The target is the addiction module toxin RelE from Methanosphaera cuniculi, possibly a single domain of it, and the binder is a nanobody.

Target sequence: MVKNTENYSFRYDEQFCKEFNKIIKKRKCPSLKEDFELFKKDIIDDFDEGKLPKKYHRIAGLDSCVTVPAFIVKDFRCHGIKRGKKSGFRIVFLLLDSEVFYFTEIYYKGNKEIEDKERINKLFRNRRK

Starting nanobody sequence: QVQLVESGGGVVQPGRSLRLSCAASGSISNIDEMGWYRQAPGKQRELVASISTVADFTNYADSVKGRFTISRDNSKNTMYLQMNSLKPEDTAVYYCYAAPKLVGGSTSRRDNYYWGQGTQVTVSS

In silico complex, binder last:
């Protein structure tokens, strides 16, 4: 099957957006907008190749209702700080329908140890049962 | 229920500009993204540009970057696509869309998007 890279799209959870903007406002990664654009290009290329680099770590321990793969990236590069790829920022995303990168969370490792799995679980639970 | 009404299409010469509008009405509080797809005769529908309704994120197809600008006017619930330096290759029916928030898992697929009826853009001499 031939992948069409122009069919990939990016969507953003509201909480991800708040976290993203907070990192910018607090000047924790002044280059965040540019670095994130580069990251989005890299993710498309990596997923088109069919074999993922180890930096895309599958998230385990999600509720069974989560029927899509979830990933955390632990080596996000922030050019605006001295440590670059050891910036400590974590990015969490889902891959919906093999073509939509849905960003759920961005956080700094110094502020919390693990990703918010419950945020992901809630996206897939029926709310009107 | 979300209704989308496009406007601003037409016939223009290469190098000229058009501005598309997409007015949204109905249950719009449950929408977290809007944007434009286009479809030329004999081709698959392709994403042109998208804009988040909850943050300052925009995305563009490589073929339109630097020429097209997507924007929103929240006071009018209207999205715009400014199309500059138009080329014959931009000729297509342009469809605006709105994506429901991802809740319950079932609303993430493009089959669940709301779509306008489309507006024709033709770029020819």
């Amino acid at each position: 099957m031939v992948k069409n890279t122009e069919n990939y799209s990016f969507r953003y959870d509201e909480q991800f957006c708040k976290e993203f903007n907070k990192i910018i406002k607090k000047r924790k990664c002044p280059s965040l907008k540019e670095d994130f654009e580069l990251f989005k290009k890299d993710i498309i290329d990596d997923f088109d190749e069919g074999k993922l680099p180890k930096k895309y770590h599958r998230i385990a321990g999600l509720d069974s209702c989560v029927t899509v793969p979830a990933f955390i990236v632990k080596d996000f590069r922030c050019h605006g700080i001295k440590r670059g790829k050891k910036s400590g920022f974590r990015i969490v995303f889902l891959l919906l329908d093999s073509e939509v990168f849905y960003f759920t969370e961005i956080y700094y490792k110094g502020n919390k140890e693990i990703e918010d799995k419950e945020r992901i679980n809630k996206l897939f639970r029926n709310r009107r049962k | 229920q979300v209704q989308l009404v496009e406007s601003g299409g037409g016939v223009v010469q290469p190098g000229r500009s058009l501005r598309l509008s997409c007015a949204a009405s109905g249950s719009i509080s449950n929408i977290d993204e809007m944007g434009w797809y286009r479809q030329a005769p004999g081709k698959q529908r392709e994403l042109v540009a998208s804009i988040s309704t909850v943050a300052d994120f925009t995305n563009y197809a490589d073929s339109v970057k630097g020429r097209f600008t997507i924007s929103r006017d929240n006071s009018k619930n209207t999205m715009y696509l400014q199309m500059n330096s138009l080329k014959p290759e931009d000729t297509a029916v342009y469809y605006c869309y709105a994506a429901p928030k991802l809740v319950g898992g079932s609303t993430s697929r493009r089959d669940n998007y709301y779509w306008g009826q489309g507006t024709q853009v033709t770029v020819s001499s």

The site spans strand and helix surfaces of the target. CDR2 of the nanobody covers a hydrophobic patch formed by target Tyr12, Phe16, Cys17, Phe20 and Phe36. CDR3 lies against target Leu96, Tyr102 and Leu123 and reaches the acidic Asp97 and Glu99, while Asp32 in CDR1 pairs with target Arg11. Nanobody residues are numbered sequentially, without an antibody numbering scheme.

All structures and binding effects described here are computed, not measured. Each trial mutates the baseline, the best design so far, and is compared with it. Mutations are carried forward only where stated.

## Trial 1

Phe57Tyr + Gly104Val is predicted to be strongly deleterious, and no reliable pose emerges. In the baseline, binder Phe57 sits in the hydrophobic patch, and the Gly104 backbone hydrogen-bonds to that of target Leu123. A hydroxyl may be costly to bury, and a branched side chain may strain CDR3, but their effects cannot be separated.

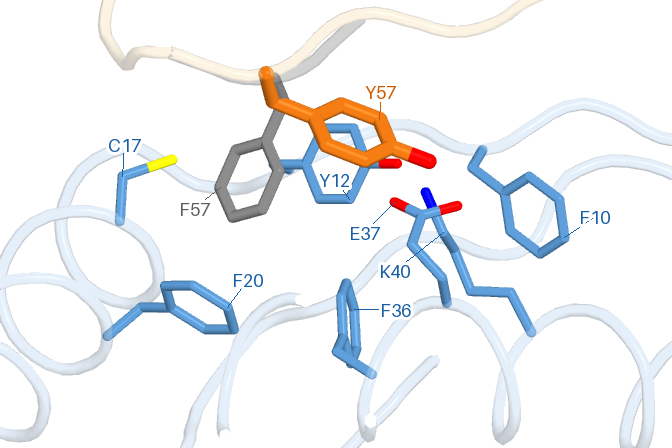
Phe57Tyr laid onto the baseline pose near target Tyr12, Phe20 and Phe36, with the old side chain gray, the new one orange and target residues blue. These views use one predicted model apiece and draw its polar contacts as dashes; the text goes by what most predictions agree on, which may be fewer bonds.

## Trial 2

Ser108Arg is expected to give a weaker binder. Ser108, in CDR3, only grazes target Arg11 and Leu96, and the arginine finds no stable partner. Binder Arg110 also loses its hydrogen bond to the backbone of target Asn7. These small changes do not clearly explain the result.

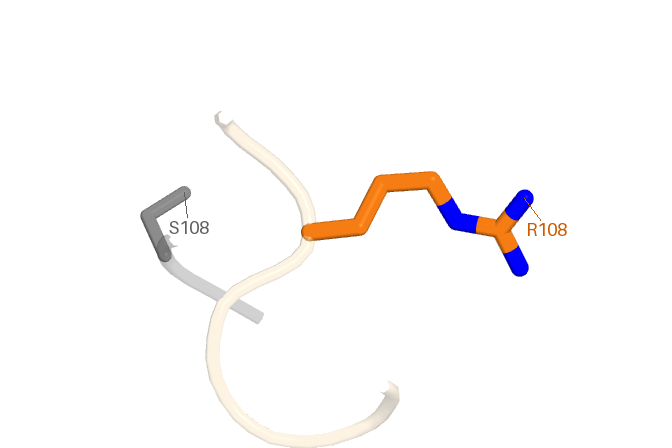
Ser108Arg, with the old binder laid onto the new pose and no target residue close enough to draw.

## Trial 3

Arg110Glu is predicted to be deleterious. Binder Arg110 forms a salt bridge with target Glu99 and a hydrogen bond to the Asn7 backbone, and glutamate keeps neither. The likely cause is charge reversal beside an acidic part of the target.

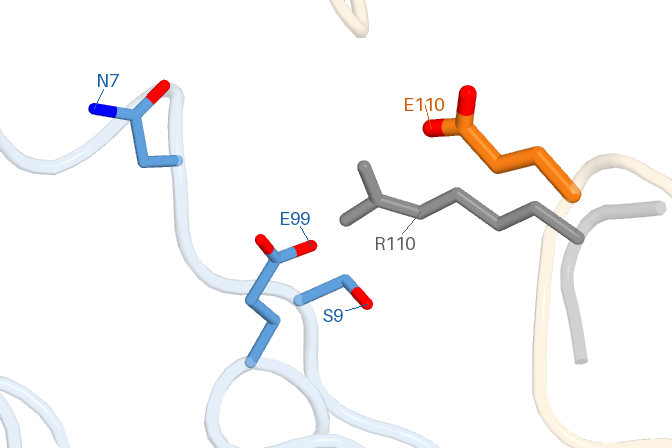
Arg110Glu with target Asn7, Ser9 and Glu99.

## Trial 4

For Val103Ala, the predicted effect is neutral. Valine at this CDR3 position packs against target Arg127, whereas alanine merely brushes target Leu123. The valine's packing appears to contribute little.

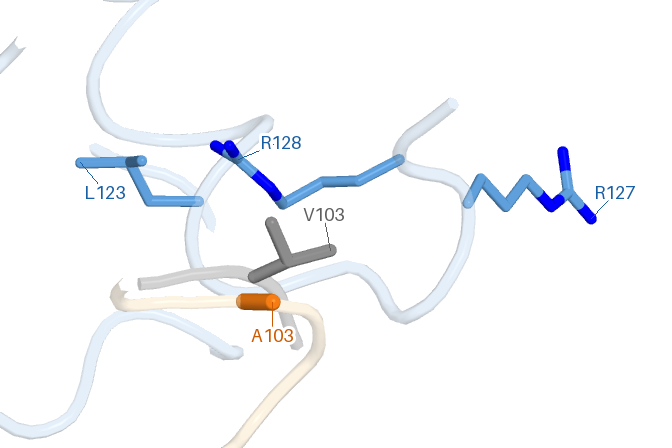
Val103Ala with target Leu123, Arg127 and Arg128.

## Trial 5

The Asp32Trp variant is expected to be a weaker binder. Tryptophan trades the salt bridge with target Arg11 for packing on target Asp13, Glu14 and Tyr102. Binder Glu33 takes over the bridge and Val54 reaches target Cys17, but binder Pro100 loses its backbone hydrogen bond to Arg11, and Arg109 and Arg110 also lose contacts. The bulky ring may unsettle CDR3.

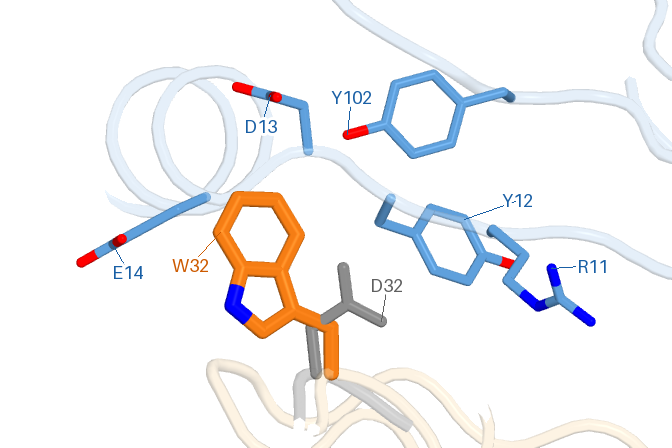
Asp32Trp with target Arg11, Asp13, Glu14 and Tyr102.

## Trial 6

Phe57Tyr + Leu102Trp is predicted to be highly deleterious, leaving the binder's placement uncertain. Binder Leu102 normally packs on target Leu96, Tyr102 and Leu123, where tryptophan may be too large. However, Phe57Tyr is present again and could account for the loss by itself.

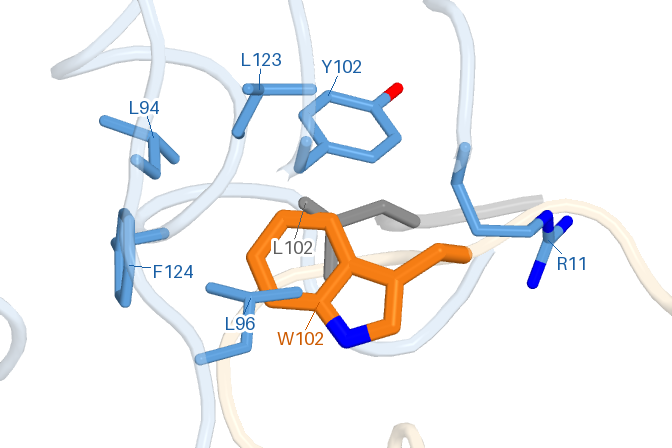
Leu102Trp with target Leu96, Tyr102 and Leu123.

## Trial 7

With Lys101Leu + Gly104Val, a much weaker binder is expected, and no dependable pose is found. Binder Lys101 only skims target Arg11 and Glu14, though leucine removes a charge that could complement the glutamate. Valine may disturb the backbone bond between binder position 104 and target Leu123. Its recurrence from trial 1 is suggestive, without isolating it.

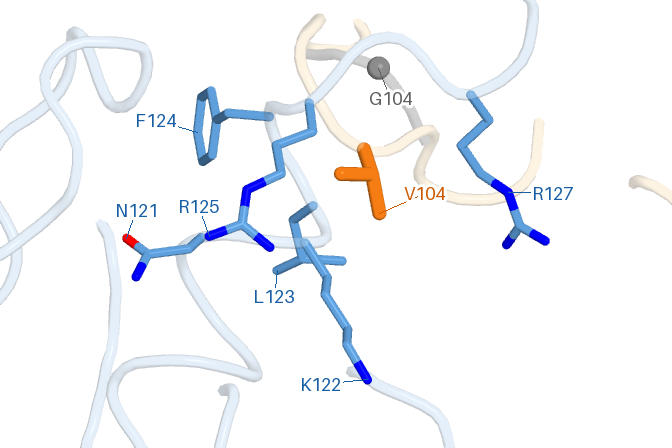
Gly104Val laid onto the baseline pose near target Leu123, Phe124 and Arg127.

## Trial 8

Phe57Tyr + Arg110Asn is predicted to be severely deleterious, with no trustworthy pose. Asparagine cannot reproduce the salt bridge to target Glu99, and tyrosine again brings a polar group to the hydrophobic patch. Even charge reversal at binder position 110 costs less in trial 3, which casts suspicion on the tyrosine.

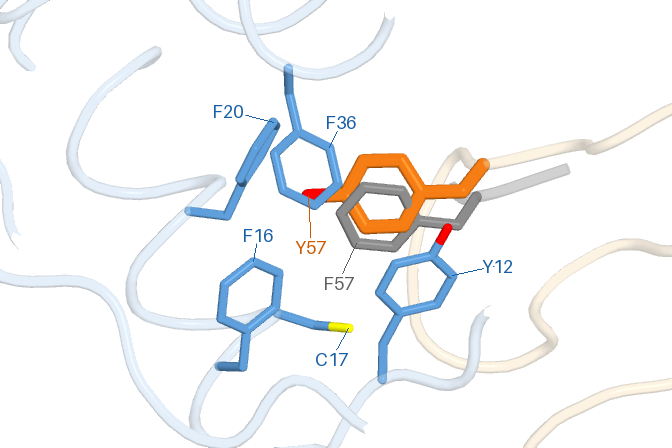
Phe57Tyr with target Tyr12, Phe16, Cys17, Phe20 and Phe36.

## Trial 9

Val54Leu + Phe57Leu is predicted to be beneficial and becomes the baseline. Binder Val54 packs only on target Glu14, while Leu54 also reaches Cys17 and makes a backbone hydrogen bond to target Asn21. Binder Leu57 gives up Cys17 but keeps the four aromatic partners of Phe57.

Binder Thr58 gains a backbone hydrogen bond to target Lys40, although Arg109 loses its packing and salt bridge with target Asp97, and Arg110 its bond to target Asn7. The two leucines may seat CDR2 better, but neither can be credited alone.

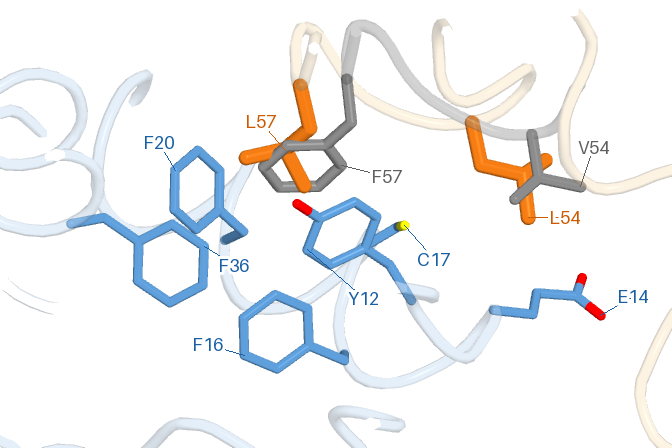
Val54Leu + Phe57Leu with target Tyr12, Glu14, Phe16, Cys17, Phe20 and Phe36.

## Trial 10

Gly104Met + Thr107Arg is neutral in the prediction. Methionine exchanges the backbone bond to target Leu123 for one to Arg127, and packs on both as well as target Leu96, Tyr102 and Phe124. Binder Arg107 drops the threonine's hydrogen bond to target Asp97, with which binder Arg109 regains a salt bridge. Binder Asn59 and Lys101 lose polar contacts with target Tyr12 and Glu14, respectively. Gains and losses may cancel, but position 104 can evidently hold a flexible side chain.

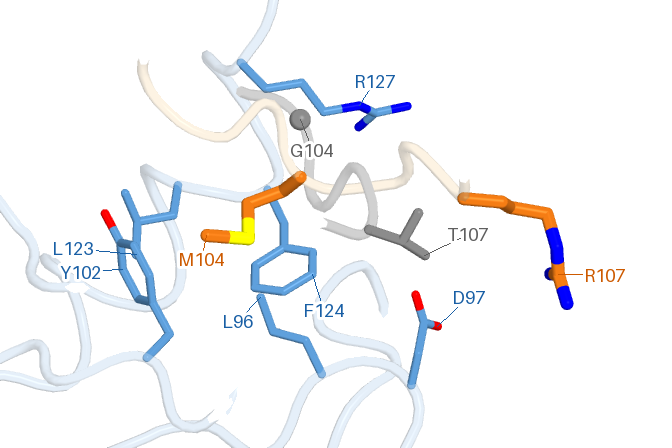
Gly104Met + Thr107Arg with target Leu96, Asp97, Tyr102, Leu123, Phe124 and Arg127.

## Trial 11

Leu57Val + Gly104Trp is expected to bind far more weakly and yields no credible pose. Valine may be too short to reach the target's aromatic patch as leucine does. Tryptophan, bulkier and more rigid than methionine, may not fit beside target Leu123. Either could be responsible.

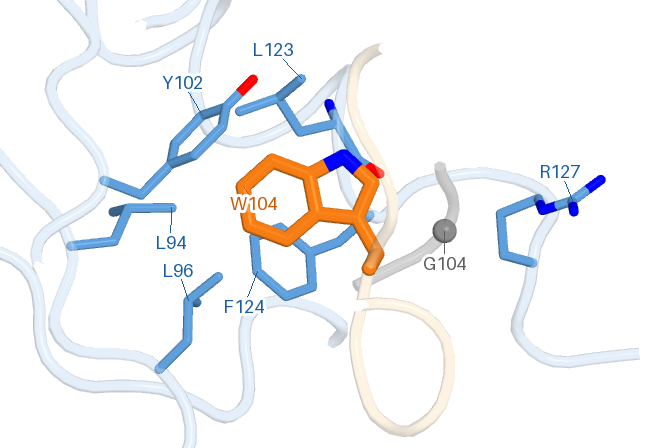
Gly104Trp laid onto the baseline pose near target Leu96, Tyr102, Leu123 and Phe124.

## Trial 12

Asn112Asp is predicted to be neutral. Neither residue at this CDR3 position makes lasting contact with the target, so the added charge probably has little to act on.

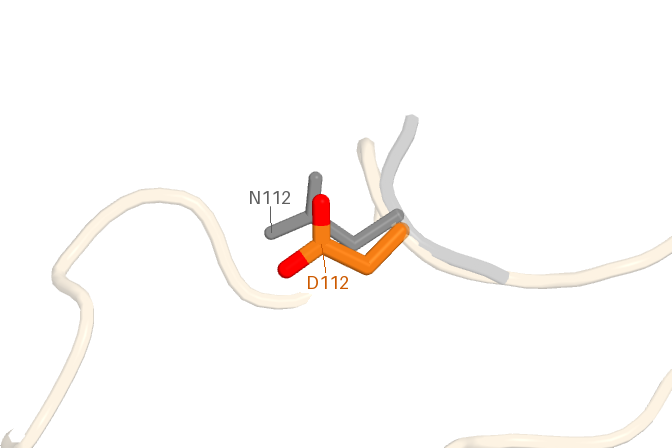
Asn112Asp, with no target residue close enough to draw.

## Trial 13

On the present baseline, Asp32Trp is predicted to be strongly deleterious. Tryptophan again gives up the salt bridge with target Arg11, this time packing only on target Asp13 and Glu14. Binder Asn59 gains a hydrogen bond to the target Phe10 backbone, but Lys101 loses its bridge to target Glu14 and Gly104 its bond to target Leu123. The absence of a replacement bridge to Arg11 may explain why the penalty exceeds that in trial 5.

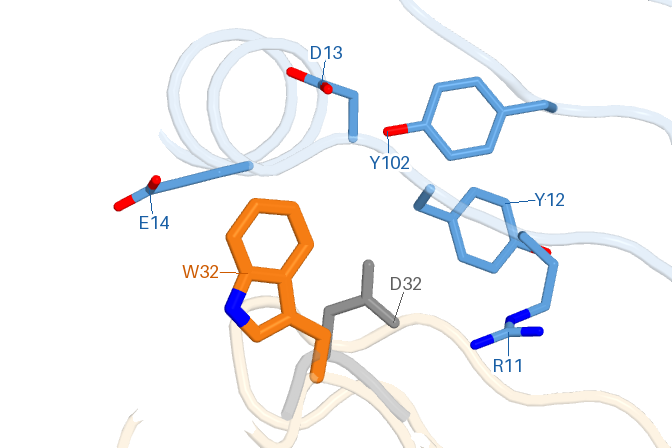
Asp32Trp with target Arg11, Asp13 and Glu14.

## Trial 14

Arg109Tyr is expected to leave binding essentially unchanged. Binder Arg109 now only brushes target Asp97. Tyrosine makes a backbone hydrogen bond with that residue and packs on target Glu99 and Val100, while binder Arg110 recovers its bridge to Glu99. The added contacts bring no clear advantage.

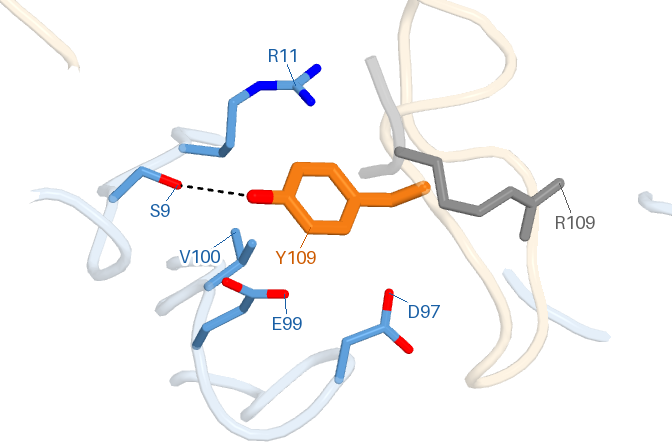
Arg109Tyr with target Asp97, Glu99 and Val100.

## Trial 15

Leu57Tyr + Val103Thr is predicted to be very deleterious, and the pose becomes unreliable. Binder Val103 makes only marginal contact with target Leu123 and Arg127, and the position tolerated alanine earlier. The likelier cause is therefore tyrosine replacing leucine in the target's aromatic patch, although it is not tested alone.

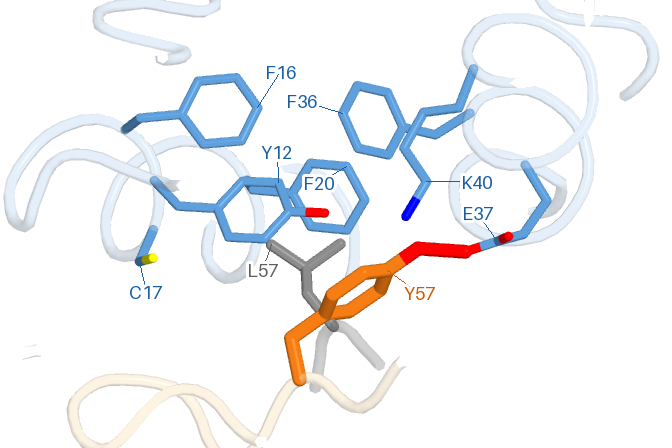
Leu57Tyr with target Tyr12, Phe16, Phe20 and Phe36.

## Trial 16

Leu54Arg + Gly105Ile has a neutral predicted effect. Arginine preserves the leucine's contacts with target Glu14, Cys17 and Asn21 and adds a salt bridge to Glu14. Binder Gly105 lies loosely beside target Leu123 and Phe124, whereas isoleucine packs on Leu96 and Phe124. The costs of desolvating a charge and stiffening the loop may offset these gains.

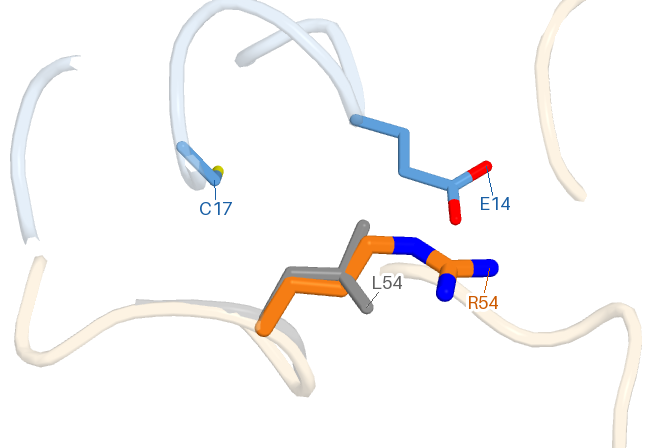
Leu54Arg with target Glu14 and Cys17.

## Trial 17

Arg109Ile is expected to give a stronger binder and is carried forward. In place of arginine's glancing contact with target Asp97, isoleucine makes a backbone hydrogen bond to it and packs on target Leu96 and Val100. Binder Arg110 regains its bridge to target Glu99, and Tyr113 hydrogen-bonds to target Arg11. A compact side chain that reaches Leu96, as tyrosine does not, may suit this position.

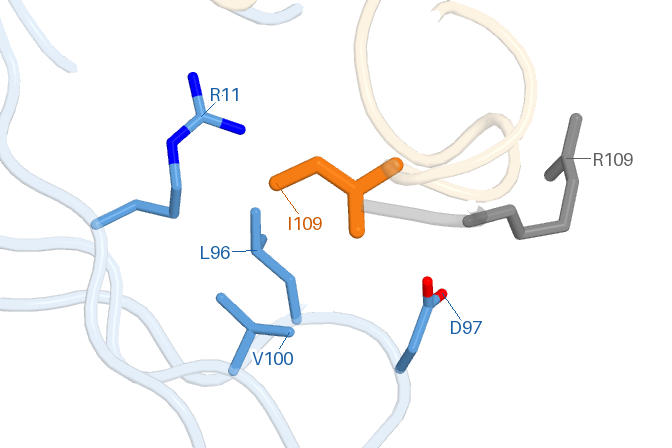
Arg109Ile with target Arg11, Leu96, Asp97 and Val100.

## Trial 18

Asn59Asp + Ile109Thr is predicted to be beneficial, and both mutations are retained. Binder Asp59 keeps the asparagine's packing on target Phe10 and hydrogen bond to Tyr12. It converts a hydrogen bond with target Lys40 into a salt bridge, despite lying near the like-charged target Glu37. Binder Thr109 keeps only the packing on target Leu96.

Binder Asp56 stops packing on target Lys33, and Thr58 and Tyr113 lose their hydrogen bonds to target Lys40 and Arg11. The new salt bridge plausibly outweighs these losses, but the two mutations are not tested separately.

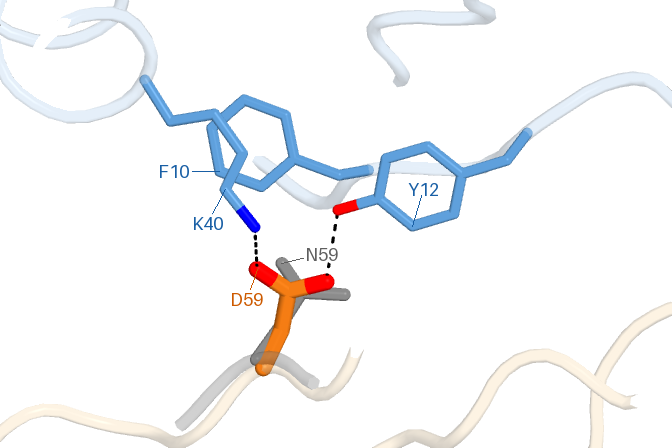
Asn59Asp with target Phe10, Tyr12 and Lys40.

## Resulting design and target preferences

The best design carries Val54Leu + Phe57Leu + Asn59Asp + Arg109Thr. It has a confidently modelled interface and is expected to be a much stronger binder than the starting nanobody.

Final sequence: QVQLVESGGGVVQPGRSLRLSCAASGSISNIDEMGWYRQAPGKQRELVASISTLADLTDYADSVKGRFTISRDNSKNTMYLQMNSLKPEDTAVYYCYAAPKLVGGSTSTRDNYYWGQGTQVTVSS

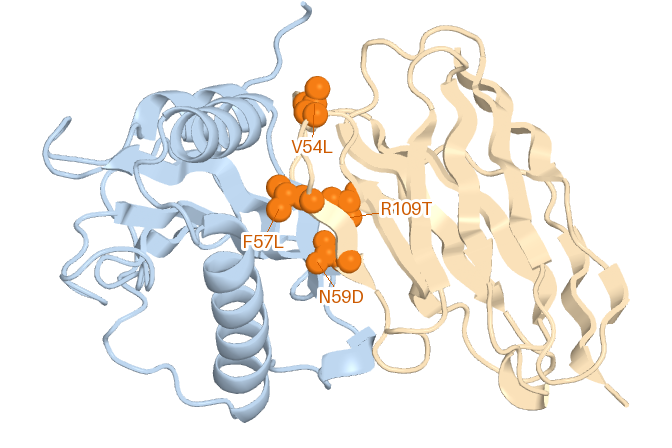
The whole final complex, with the target pale blue, the binder pale orange and side chains that differ from the start as orange spheres.

The predictions favor two hydrophobic contact areas flanked by complementary charges. In CDR2, position 57 suits a nonpolar side chain, leucine or phenylalanine, against target Tyr12, Phe20 and Phe36, supported by a longer residue at 54 that reaches target Glu14 and Cys17. In CDR3, Leu102 packs on target Tyr102 and Leu123, and a compact, uncharged residue at 109 meets target Leu96. Backbone bonds from binder Pro100 and Gly104 hold target Arg11 and Leu123.

Around these areas, the favored design pairs binder Asp32, Asp56 and Asp59 with target Arg11, Lys33 and Lys40, and binder Lys101 and Arg110 with target Glu14 and Glu99, respectively. Binder positions 103 and 112 appear tolerant.

The predictions argue against tryptophan at binder position 32, arginine at 108 and glutamate at 110, each tested alone. Tyrosine at 57 and valine at 104 repeatedly accompany large predicted losses, though always alongside another mutation. Valine at 57 and tryptophan at 102 or 104 are suspect on thinner evidence. Extra contacts alone do not ensure a predicted gain.